Interviewer: The target is a DUF302 domain-containing protein from Gammaproteobacteria.
Target sequence: MMRHLILITLFLQATLAMAQPPITPDDAPIIVYQLQDDYESIKSNLELAITGRGMLISKTLHISEMFERTAADTGLTNNLYGKAESLEFCNIKLSHQMSSVHPANLSICPLTIGIYTLKSQPGELFLSYQRPQMLGNATEAEAALIKLYEGIIREAME
Starting binder: MHIDPGLDESIVEQLREEIAKIFAEADGDEEEARRLVRELHKELHKNGLKEYVKAALELYVEEKAQ

Here is the predicted structure of the unmutated complex.
């Protein structure tokens, strides 16, 4: 009886520890997280995690709605996304840091996090961001931006 | 100051004051403050008021930046 209780406890702890890794390789140009949760709940959590860090969301791009709205004019149907949006925000301190390393790093802004569902995978929700790749001696600035994205996404998935 | 016109401004302002108190009481523990704001949002969402905490947090951030 005691051995079965210990095994159950260890199993639960192991599953909690492994719930949050990205699904993409470590060197992928886009970092993707996957979870099973309500789209609007996770979107609200992303918004609170961004805004609670002192940043404002400057724009929300409604990507899947744009695909659907333009399908007649383009001849392209949205067979991919159930729902897909991109949250745009800015970090003034990071913008100064990135620009000071190389002025062309301006093109890293605005910062974005994507949230989407796939028609082929009902019940699954995805969060994504671009791995920063900057000009100049940018290792510290790249690490700071990755830390920001990871903090926002990890908070949103809690 | 900009508040979504579909929301009751007095409720948004009351929530902004509660959020300011959360951050002040956290005394620099911003991760804990954000966690408490997220819990407040979950609570209001249960009562159909999900947009109010978002609006209040945005107002708090805008006012603090001035």
């Amino acid at each position: 009886m005691m051995r079965h209780l210990i095994l159950i406890t260890l199993f639960l702890q192991a599953t909690l520890a492994m719930a949050q890794p990205p699904i993409t390789p470590d060197d992928a140009p886009i970092i993707v997280y996957q979870l099973q949760d309500d789209y609007e709940s996770i979107k609200s959590n992303l918004e609170l995690a961004i805004t609670g860090r002192g940043m404002l969301i400057s724009k929300t791009l409604h990507i899947s709605e744009m695909f659907e709205r333009t399908a007649a004019d383009t001849g392209l149907t949205n067979n991919l996304y159930g729902k897909a949006e991109s949250l745009e925000f800015c970090n003034i301190k990071l913008s100064h840091q990135m620009s000071s390393v190389h002025p062309a790093n301006l093109s890293i802004c605005p910062l974005t996090i994507g949230i989407y569902t796939l028609k082929s995978q009902p019940g699954e929700l995805f969060l994504s961001y671009q791995r920063p790749q900057m000009l100049g001696n940018a290792t510290e600035a790249e690490a700071a931006l990755i830390k920001l994205y990871e903090g926002i996404i990890r908070e949103a998935m809690e | 100051m900009h508040i979504d016109p579909g929301l009751d401004e007095s409720i948004v302002e009351q929530l902004r004051e509660e959020i300011a108190k959360i951050f002040a009481e956290a005394d620099g523990d911003e991760e804990e403050a954000r966690r408490l704001v997220r819990e407040l949002h979950k609570e209001l969402h249960k009562n159909g008021l999900k947009e109010y905490v978002k609006a209040a947090l945005e107002l708090y951030v805008e006012e603090k930046a001035q």
No experiment stands behind what follows; the structures and the effects on binding are all computed predictions. Trial 1 makes three edits to the binder: R34->Q, R38->N and E58->S. What do the old residues do, and what happens?

Designer: R34 and R38 sit on the binder's helix 2. R34 packs against the target's G52, R53 and E155 and forms a salt bridge with E155, despite lying near the like-charged R53. R38 forms salt bridges with the target's E155 and E158. E58, on helix 3, packs on the target's L56. Together the edits are predicted to destabilize the complex strongly, so the starting design stays the parent. The model finds no dependable docking for the variant. A likely reason is charge: glutamine and asparagine are neutral and cannot replace the arginines' salt bridges.

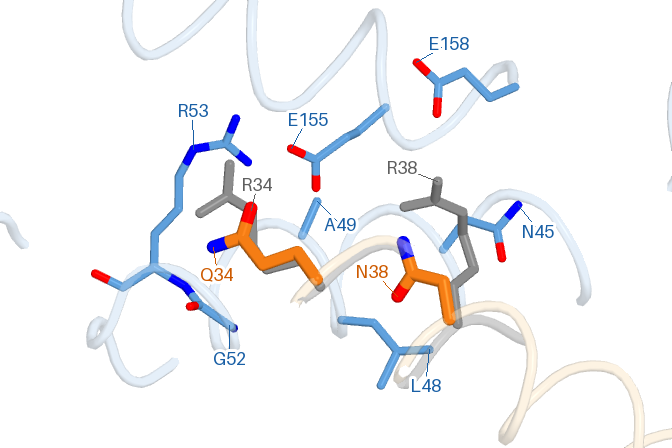
Trial 1, R34->Q and R38->N laid onto the parent's pose, with old side chains gray, new ones orange and target residues including N45, R53, E155 and E158 blue. Each close-up shows one of several predicted models, with close polar atoms joined by dashes; the text counts only contacts that most of the models share.

Interviewer: Trial 2 leaves helix 2 alone and edits helix 3: E58->F and E62->V. What is there beforehand?

Designer: Both glutamates pack on the target's L56. Replacing them is predicted to destabilize the complex by a large margin, and the parent stands. No reliable pose emerges, so there are no new contacts to read. Greasy side chains beside a leucine might look like a fair exchange, and the old contacts alone don't explain so large a loss.

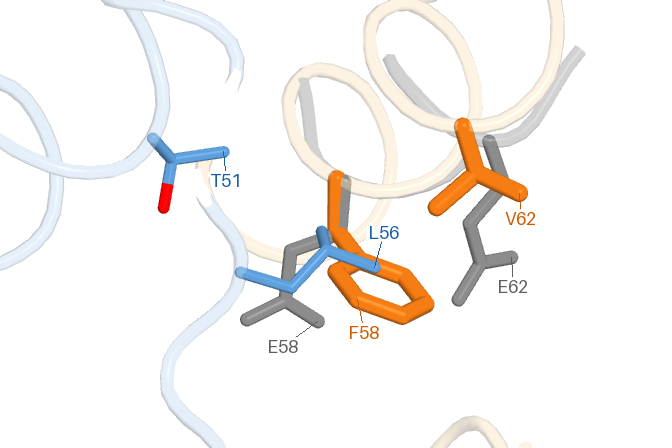
Trial 2, E58->F and E62->V laid onto the parent's pose near the target's T51 and L56.

Interviewer: Trial 3 combines R34->K, K54->N and E58->L. What does K54 contribute?

Designer: K54, on helix 3, packs on the target's E47 and pairs with its charge. R34 and E58 have the roles already described. The prediction is a plain destabilization, and the parent is kept. The binder shifts on the target. K34 only grazes E155 and E158, N54 packs on T51 instead of E47, and L58 packs on G54, M55 and L56. Binder R38 also trades its salt bridges for hydrogen bonds, to N45 and to the backbone of E155. Lost charge pairing probably outweighs the added leucine contact, though the three edits can't be separated.

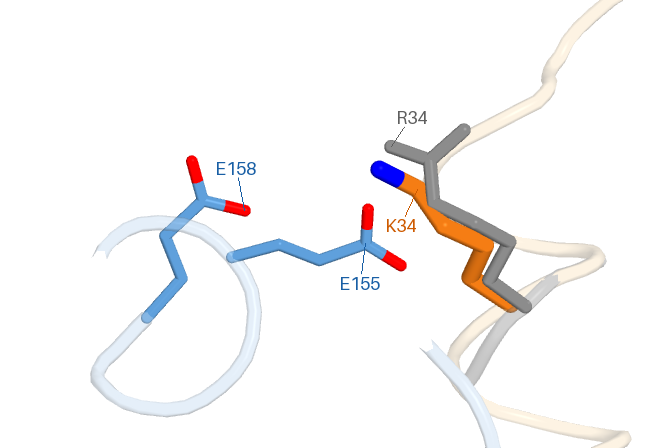
Trial 3, R34->K near the target's E155 and E158, with the old binder laid onto the new pose.

Interviewer: Trial 4 edits E31->A on helix 2 and A65->Q on helix 3. Do those residues touch the target?

Designer: Neither has a steady contact in the parent. This pair is predicted to stabilize the complex, a clear gain, and the variant becomes the new parent. A31 still touches nothing, while the side chain of Q65 now hydrogen-bonds to the backbone of the target's G54. That polar contact is a plausible source of the gain, since alanine's side chain cannot hydrogen-bond, but E31->A may also contribute.

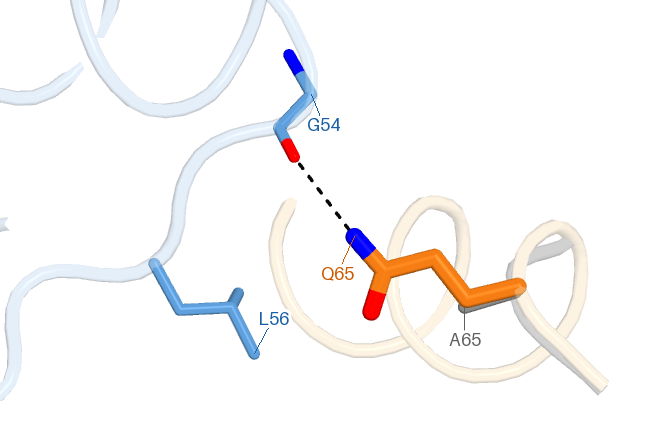
Trial 4, A65->Q near the target's G54 and L56.

Interviewer: Trial 5 puts acidic residues at three binder positions: R34->E, K54->E and E62->D. What is at stake?

Designer: R34 pairs with the target's E155, K54 pairs with its E47, and E62 packs on L56. The trio is predicted to destabilize the complex severely, so the parent is unchanged. The model gives no trustworthy docking. Two of the edits place negative charge where the target is already negative, so repulsion is a reasonable inference. The part played by E62->D remains unknown.

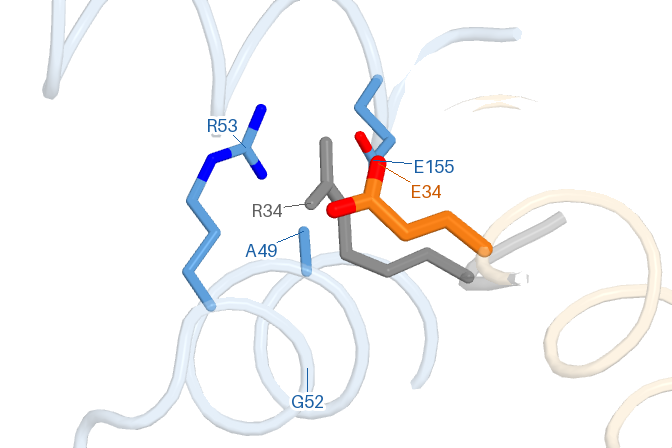
Trial 5, R34->E laid onto the parent's pose near the target's A49, G52, R53 and E155.

Interviewer: Trial 6 has R34->Y, L57->F and Q65->L. What does L57 do?

Designer: L57, on helix 3, packs on the target's L48, T51 and G52. R34 still holds E155, and Q65 has its hydrogen bond to the G54 backbone. With all three replaced, the complex is predicted to be greatly destabilized; the parent remains. Its docking can't be pinned down. Tyrosine lacks arginine's positive charge and leucine lacks glutamine's polar group, so both polar links are probably lost, but no single edit can be blamed.

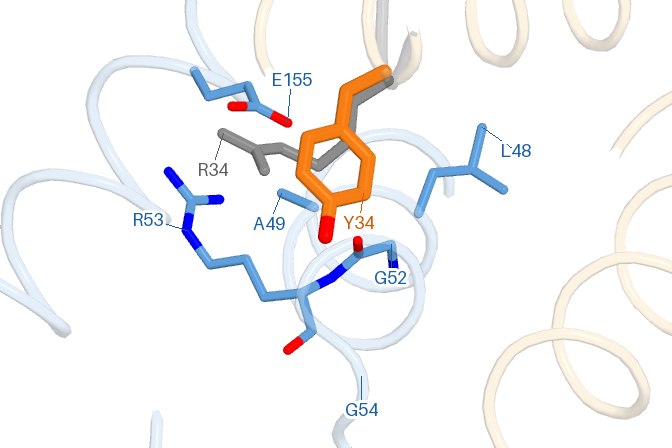
Trial 6, R34->Y laid onto the parent's pose near the target's L48, G52, R53 and E155.

Interviewer: Trial 7 edits F23->W, R38->H and L57->E. Where is F23?

Designer: It is on helix 1, just brushing the target's G52. R38 packs on N45 and bridges to E155 and E158, while L57 fills its place against L48, T51 and G52. The edits are predicted to destabilize the complex heavily, and the parent holds. No settled pose is found. One likely contributor is L57->E, which puts a charge where a greasy side chain had packed.

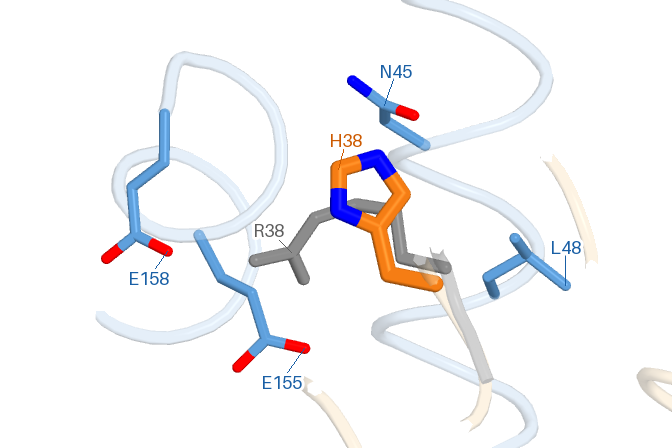
Trial 7, R38->H laid onto the parent's pose near the target's N45, L48, E155 and E158.

Interviewer: Trial 8 is R34->A, E62->N and Q65->R. What are the old contacts?

Designer: R34 reaches G52, R53 and E155 on the target, E62 packs on L56, and Q65 hydrogen-bonds to the G54 backbone. The combination is predicted to destabilize the complex, again by a wide margin, leaving the parent in place. The predicted docking is too uncertain to interpret. Alanine is small and uncharged, so it can't provide R34's salt bridge; how the other two edits share the loss is unclear.

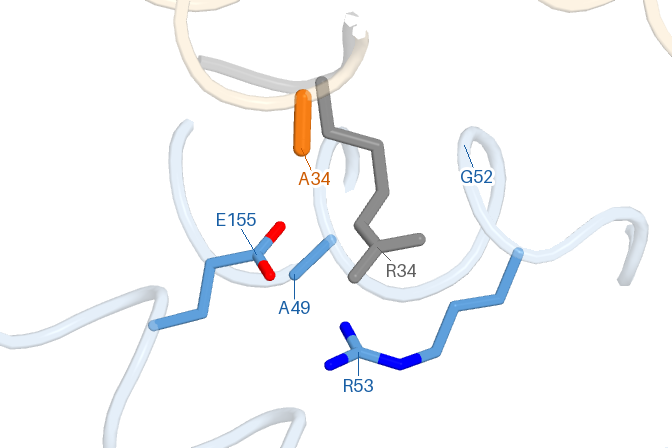
Trial 8, R34->A laid onto the parent's pose near the target's A49, G52, R53 and E155.

Interviewer: Trial 9 edits L36->A and H45->K on helix 2, and K50->G on helix 3. Is any of them at the interface?

Designer: None has a steady target contact in the parent. The set is predicted to stabilize the complex clearly and becomes the new parent. K45 gains a hydrogen bond to the target's S41, and the unedited K54 gains one to S44, while H41 no longer packs on S44. The new polar contacts may help, but A36 and G50 still touch nothing, and their share can't be read from the contacts.

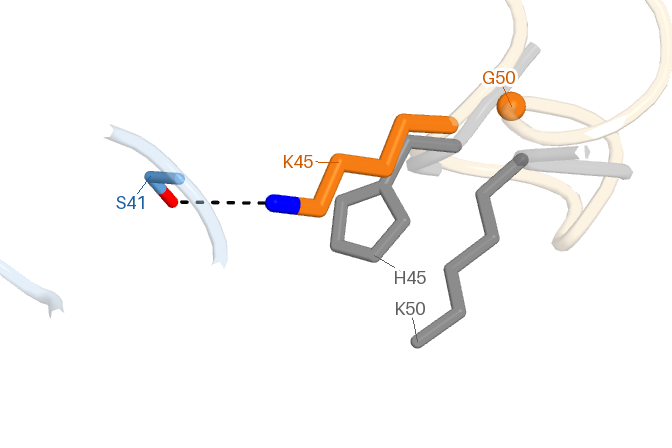
Trial 9, H45->K and K50->G near the target's S41.

Interviewer: Trial 10 is a pair, R34->I and Q65->L. What do they replace?

Designer: They replace R34's packing and salt bridge with E155, and Q65's hydrogen bond to the G54 backbone. The pair is predicted to destabilize the complex strongly; the parent is retained. Here the new contacts are visible: I34 packs only on G52, and L65 packs on L56. Nearby, binder R38 also loses its salt bridge with E155. Both new side chains are nonpolar, so they probably can't make up for the lost polar contacts.

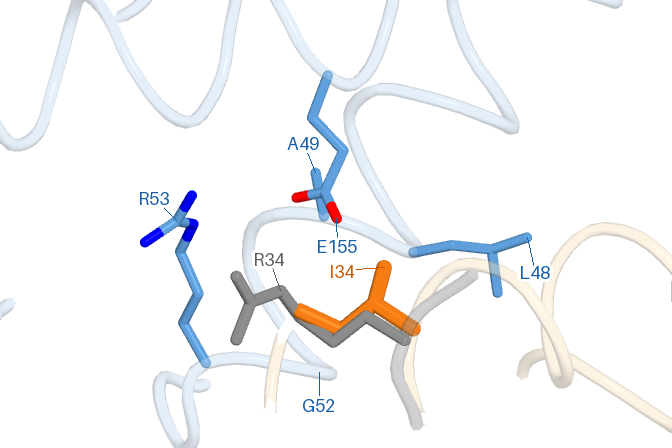
Trial 10, R34->I near the target's L48, A49, G52, R53 and E155.

Interviewer: Trial 11 edits K21->E on helix 1, E30->A on helix 2 and E58->L on helix 3. What changes at the surface?

Designer: K21 and E30 have no steady contact, and E58 only skims T51 and L56. The predicted stability is essentially unchanged, so the parent carries on. L58 packs on T51, and binder R38 and K54 pick up packing on N45 and S44, but V61 loses its contact with L56. Those gains and losses may roughly cancel. Leucine at 58 looks tolerable in this setting.

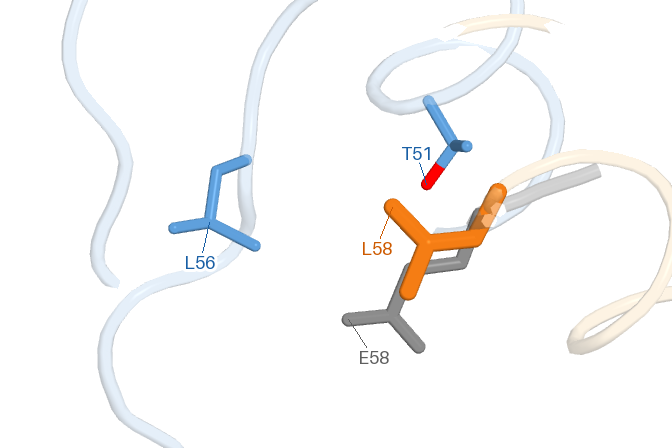
Trial 11, E58->L near the target's T51 and L56.

Interviewer: Trial 12 has F23->Y, R34->M and R38->F. What do the two arginines hold at this point?

Designer: R34 holds E155, and R38 packs on L48 while bridging to E155 and E158. F23 brushes G52. The three edits are predicted to destabilize the complex sharply, and the parent stays. Yet contacts are plentiful: Y23 hydrogen-bonds to the G52 backbone, M34 packs on A49, G52 and R53, and F38 packs on N45, L48 and A49. What disappears is the positive charge facing E155 and E158, which is the likeliest weakness.

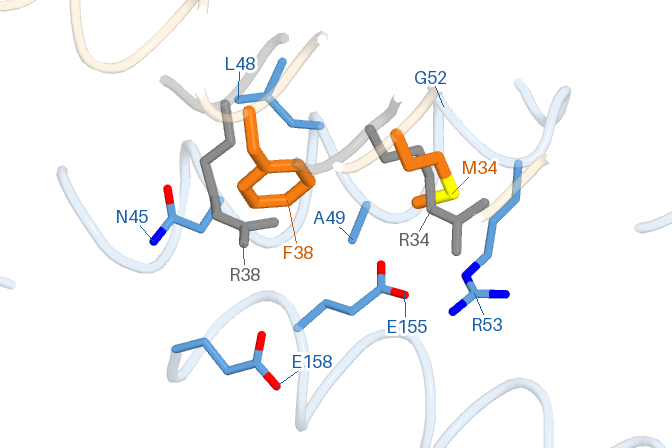
Trial 12, R34->M and R38->F near the target's N45, L48, R53, E155 and E158.

Interviewer: Trial 13 edits K54->D and E62->A. What does K54 do now?

Designer: It hydrogen-bonds to the target's S44, packs on E47 and forms a salt bridge with it. E62 packs on L56. Both edits together are predicted to destabilize the complex by a large amount, so the parent is not replaced. The variant has no well-defined docking. Aspartate would set a negative charge near E47, a likely source of repulsion, though E62->A shares the trial.

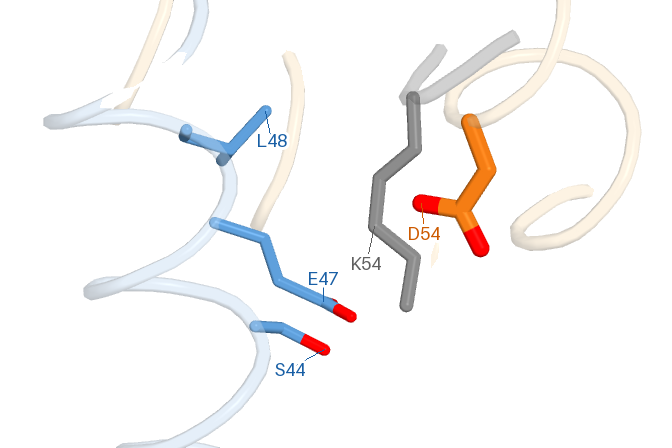
Trial 13, K54->D laid onto the parent's pose near the target's S44, E47 and L48.

Interviewer: Trial 14 brings E9->A, R38->K and Y52->H. Which of these meets the target?

Designer: Only R38, which packs on L48 and pairs with E155 and E158. E9 on helix 1 and Y52 on helix 3 have no steady contact. The edits are predicted to stabilize the complex, a clear improvement, and they define the new parent. K38 packs on N45, and its side chain hydrogen-bonds to the backbone of E155 and E158; K54 also gains packing on S44. Lysine keeps the positive charge, which suits this acidic spot, but the contacts don't show why it should beat arginine. The other two edits may matter.

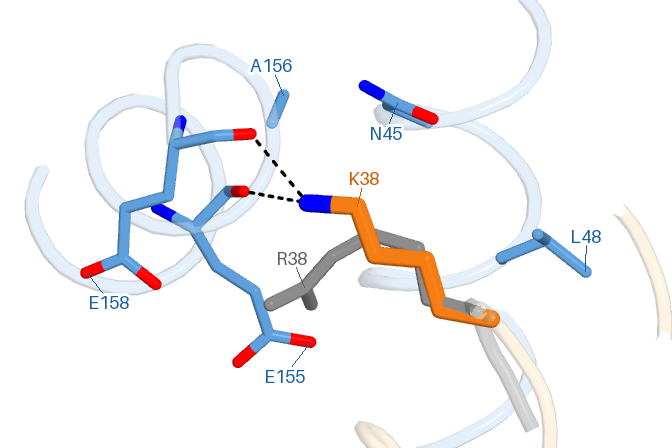
Trial 14, R38->K near the target's N45, L48, E155, A156 and E158.

Interviewer: Trial 15 edits K38->E, K45->Y and E58->Q. What do they start from?

Designer: K38 has the contacts just described, K45 barely reaches S41, and E58 packs on T51. The trio is predicted to destabilize the complex severely; the parent survives. E38 makes only faint contact with N45 and L48, Y45 touches nothing steadily, and Q58 packs on L56. Reversing the charge at 38, close to E155 and E158, probably causes repulsion, although the trial doesn't isolate it.

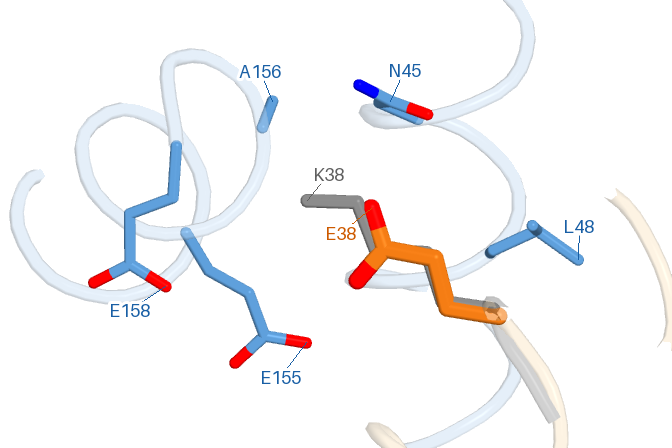
Trial 15, K38->E near the target's N45, L48, E155, A156 and E158.

Interviewer: Trial 16 is F23->W, R34->N and K54->R. What about K54->R, which keeps the charge?

Designer: K54 packs on S44, E47 and L48, hydrogen-bonds to S44 and bridges to E47. R34 holds E155, and F23 grazes G52. The full set is predicted to destabilize the complex greatly, and the parent is kept. No firm pose results, so whether R54 could keep those contacts is unknown. Asparagine's lack of charge at 34 is one likely problem; the trial can't clear or convict the arginine.

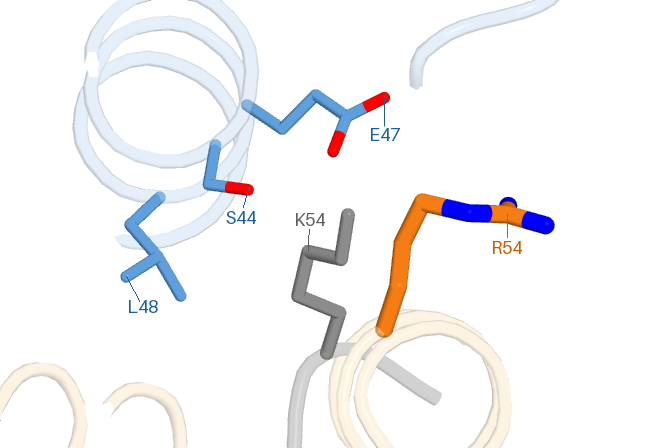
Trial 16, K54->R near the target's S44, E47 and L48.

Interviewer: Trial 17 restores arginine with K38->R and adds L57->T. What does each replace?

Designer: K38 supplies hydrogen bonds to the backbone of E155 and E158, and L57 packs on L48, T51 and G52. The pair is predicted to destabilize the complex, plainly but not drastically, so the parent remains. R38 regains both salt bridges and still packs on N45. T57 touches only T51, and Q65 loses its hydrogen bond to G54. Threonine is smaller and less greasy than leucine, so the thinner packing is a likely cause, without proving arginine harmless.

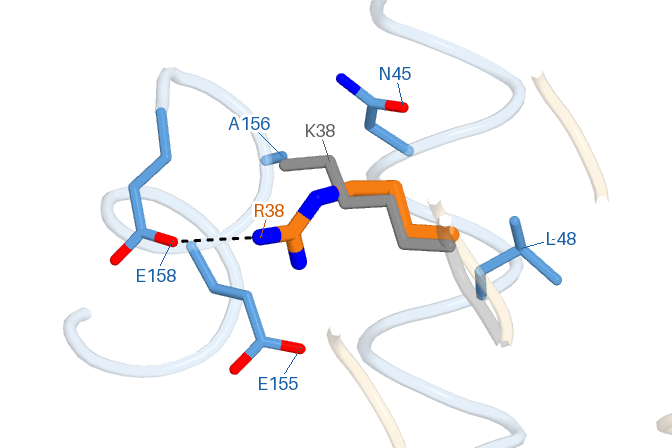
Trial 17, K38->R near the target's N45, L48, E155, A156 and E158.

Interviewer: Trial 18 puts in three aromatic residues: R34->Y, H41->F and V61->F. What are H41 and V61 doing?

Designer: H41, on helix 2, packs on the target's L48. V61, on helix 3, packs on T51, G54 and L56. R34 is the familiar partner of E155. These edits are predicted to destabilize the complex strongly, and the parent is unchanged. The model can't place the variant with confidence. Loss of charge at 34 and extra bulk at 61 are both plausible problems, but they arrive together.

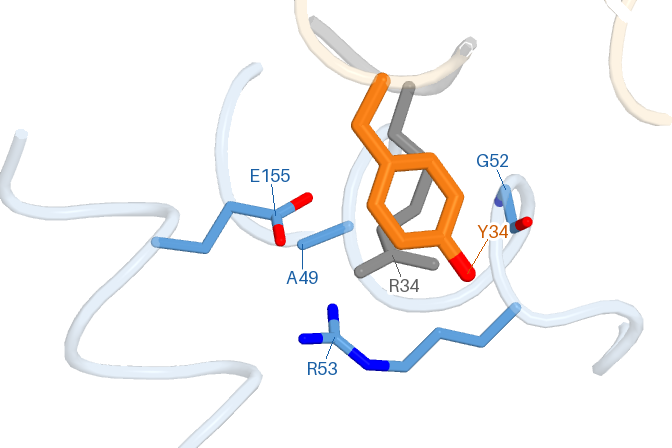
Trial 18, R34->Y laid onto the parent's pose near the target's A49, G52, R53 and E155.

Interviewer: Trial 19 edits E58->G and V61->I. What do those positions hold?

Designer: E58 packs on T51, and V61 packs on T51, G54 and L56. The two edits are predicted to destabilize the complex by a wide margin, so the parent is retained. G58 scarcely meets T51, and I61 keeps T51 and G54 but loses L56. Glycine has no side chain to pack with, which may explain part of the loss; isoleucine's share is unresolved.

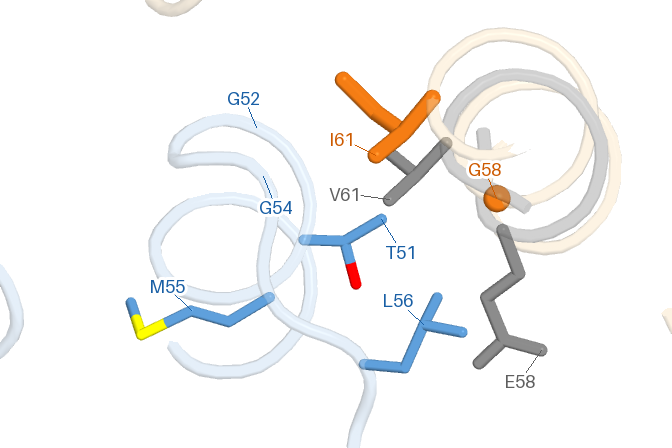
Trial 19, E58->G and V61->I near the target's T51, G52, G54, M55 and L56.

Interviewer: Which design is best overall?

Designer: The parent from trial 14, which also carries the edits from trials 4 and 9. It is predicted to be far more stable in complex than the starting design.
Best design: MHIDPGLDASIVEQLREEIAKIFAEADGDEAEARRAVKELHKELKKNGLGEHVKAALELYVEEKQQ

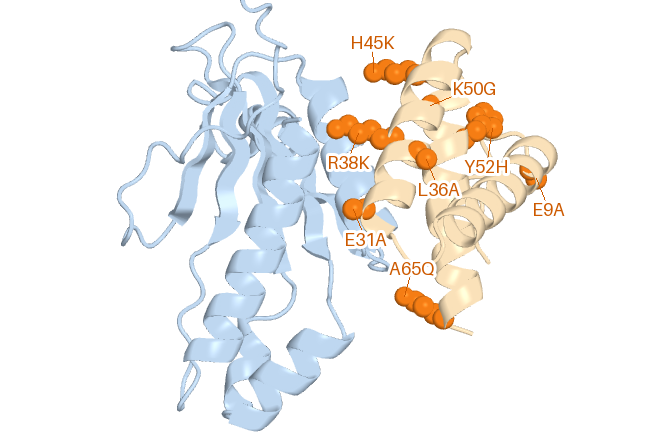
The whole final complex, with the target pale blue, the binder pale orange and the side chains that differ from the start shown as orange spheres.

Interviewer: What does this target want from a binder?

Designer: The predictions favor positive charge facing the target's acidic residues. Binder position 34 is best left as arginine, against E155, G52 and R53: every trial that replaces it fares worse, even with lysine, though other edits always come along. Position 38 favors lysine or arginine near E155 and E158; neutral or acidic replacements appear only in losing trials. K54 suits E47 and S44, and acidic residues there are best avoided. Arginine at 54 remains untested on its own.

Between those charges, the predictions favor a fitted greasy patch. L57 packs on L48, T51 and G52, and V61 on T51, G54 and L56; every trial that alters either one loses, but always in company. H41, against L48, is edited only once, also in a losing group. Q65 is worth keeping for its hydrogen bond to the G54 backbone, since leucine and arginine there both feature in large losses.

E62 deserves caution: all its replacements accompany large losses, though its contact with L56 doesn't explain why. E58 is more forgiving, as leucine leaves one trial about level. Away from the contacts, the edits at 9, 31, 36, 50 and 52 all belong to improved designs, but their individual effects are unknown. Above all, the predictions advise against trading the charged contacts for extra greasy packing: trial 12 gains plenty of contact and still loses badly.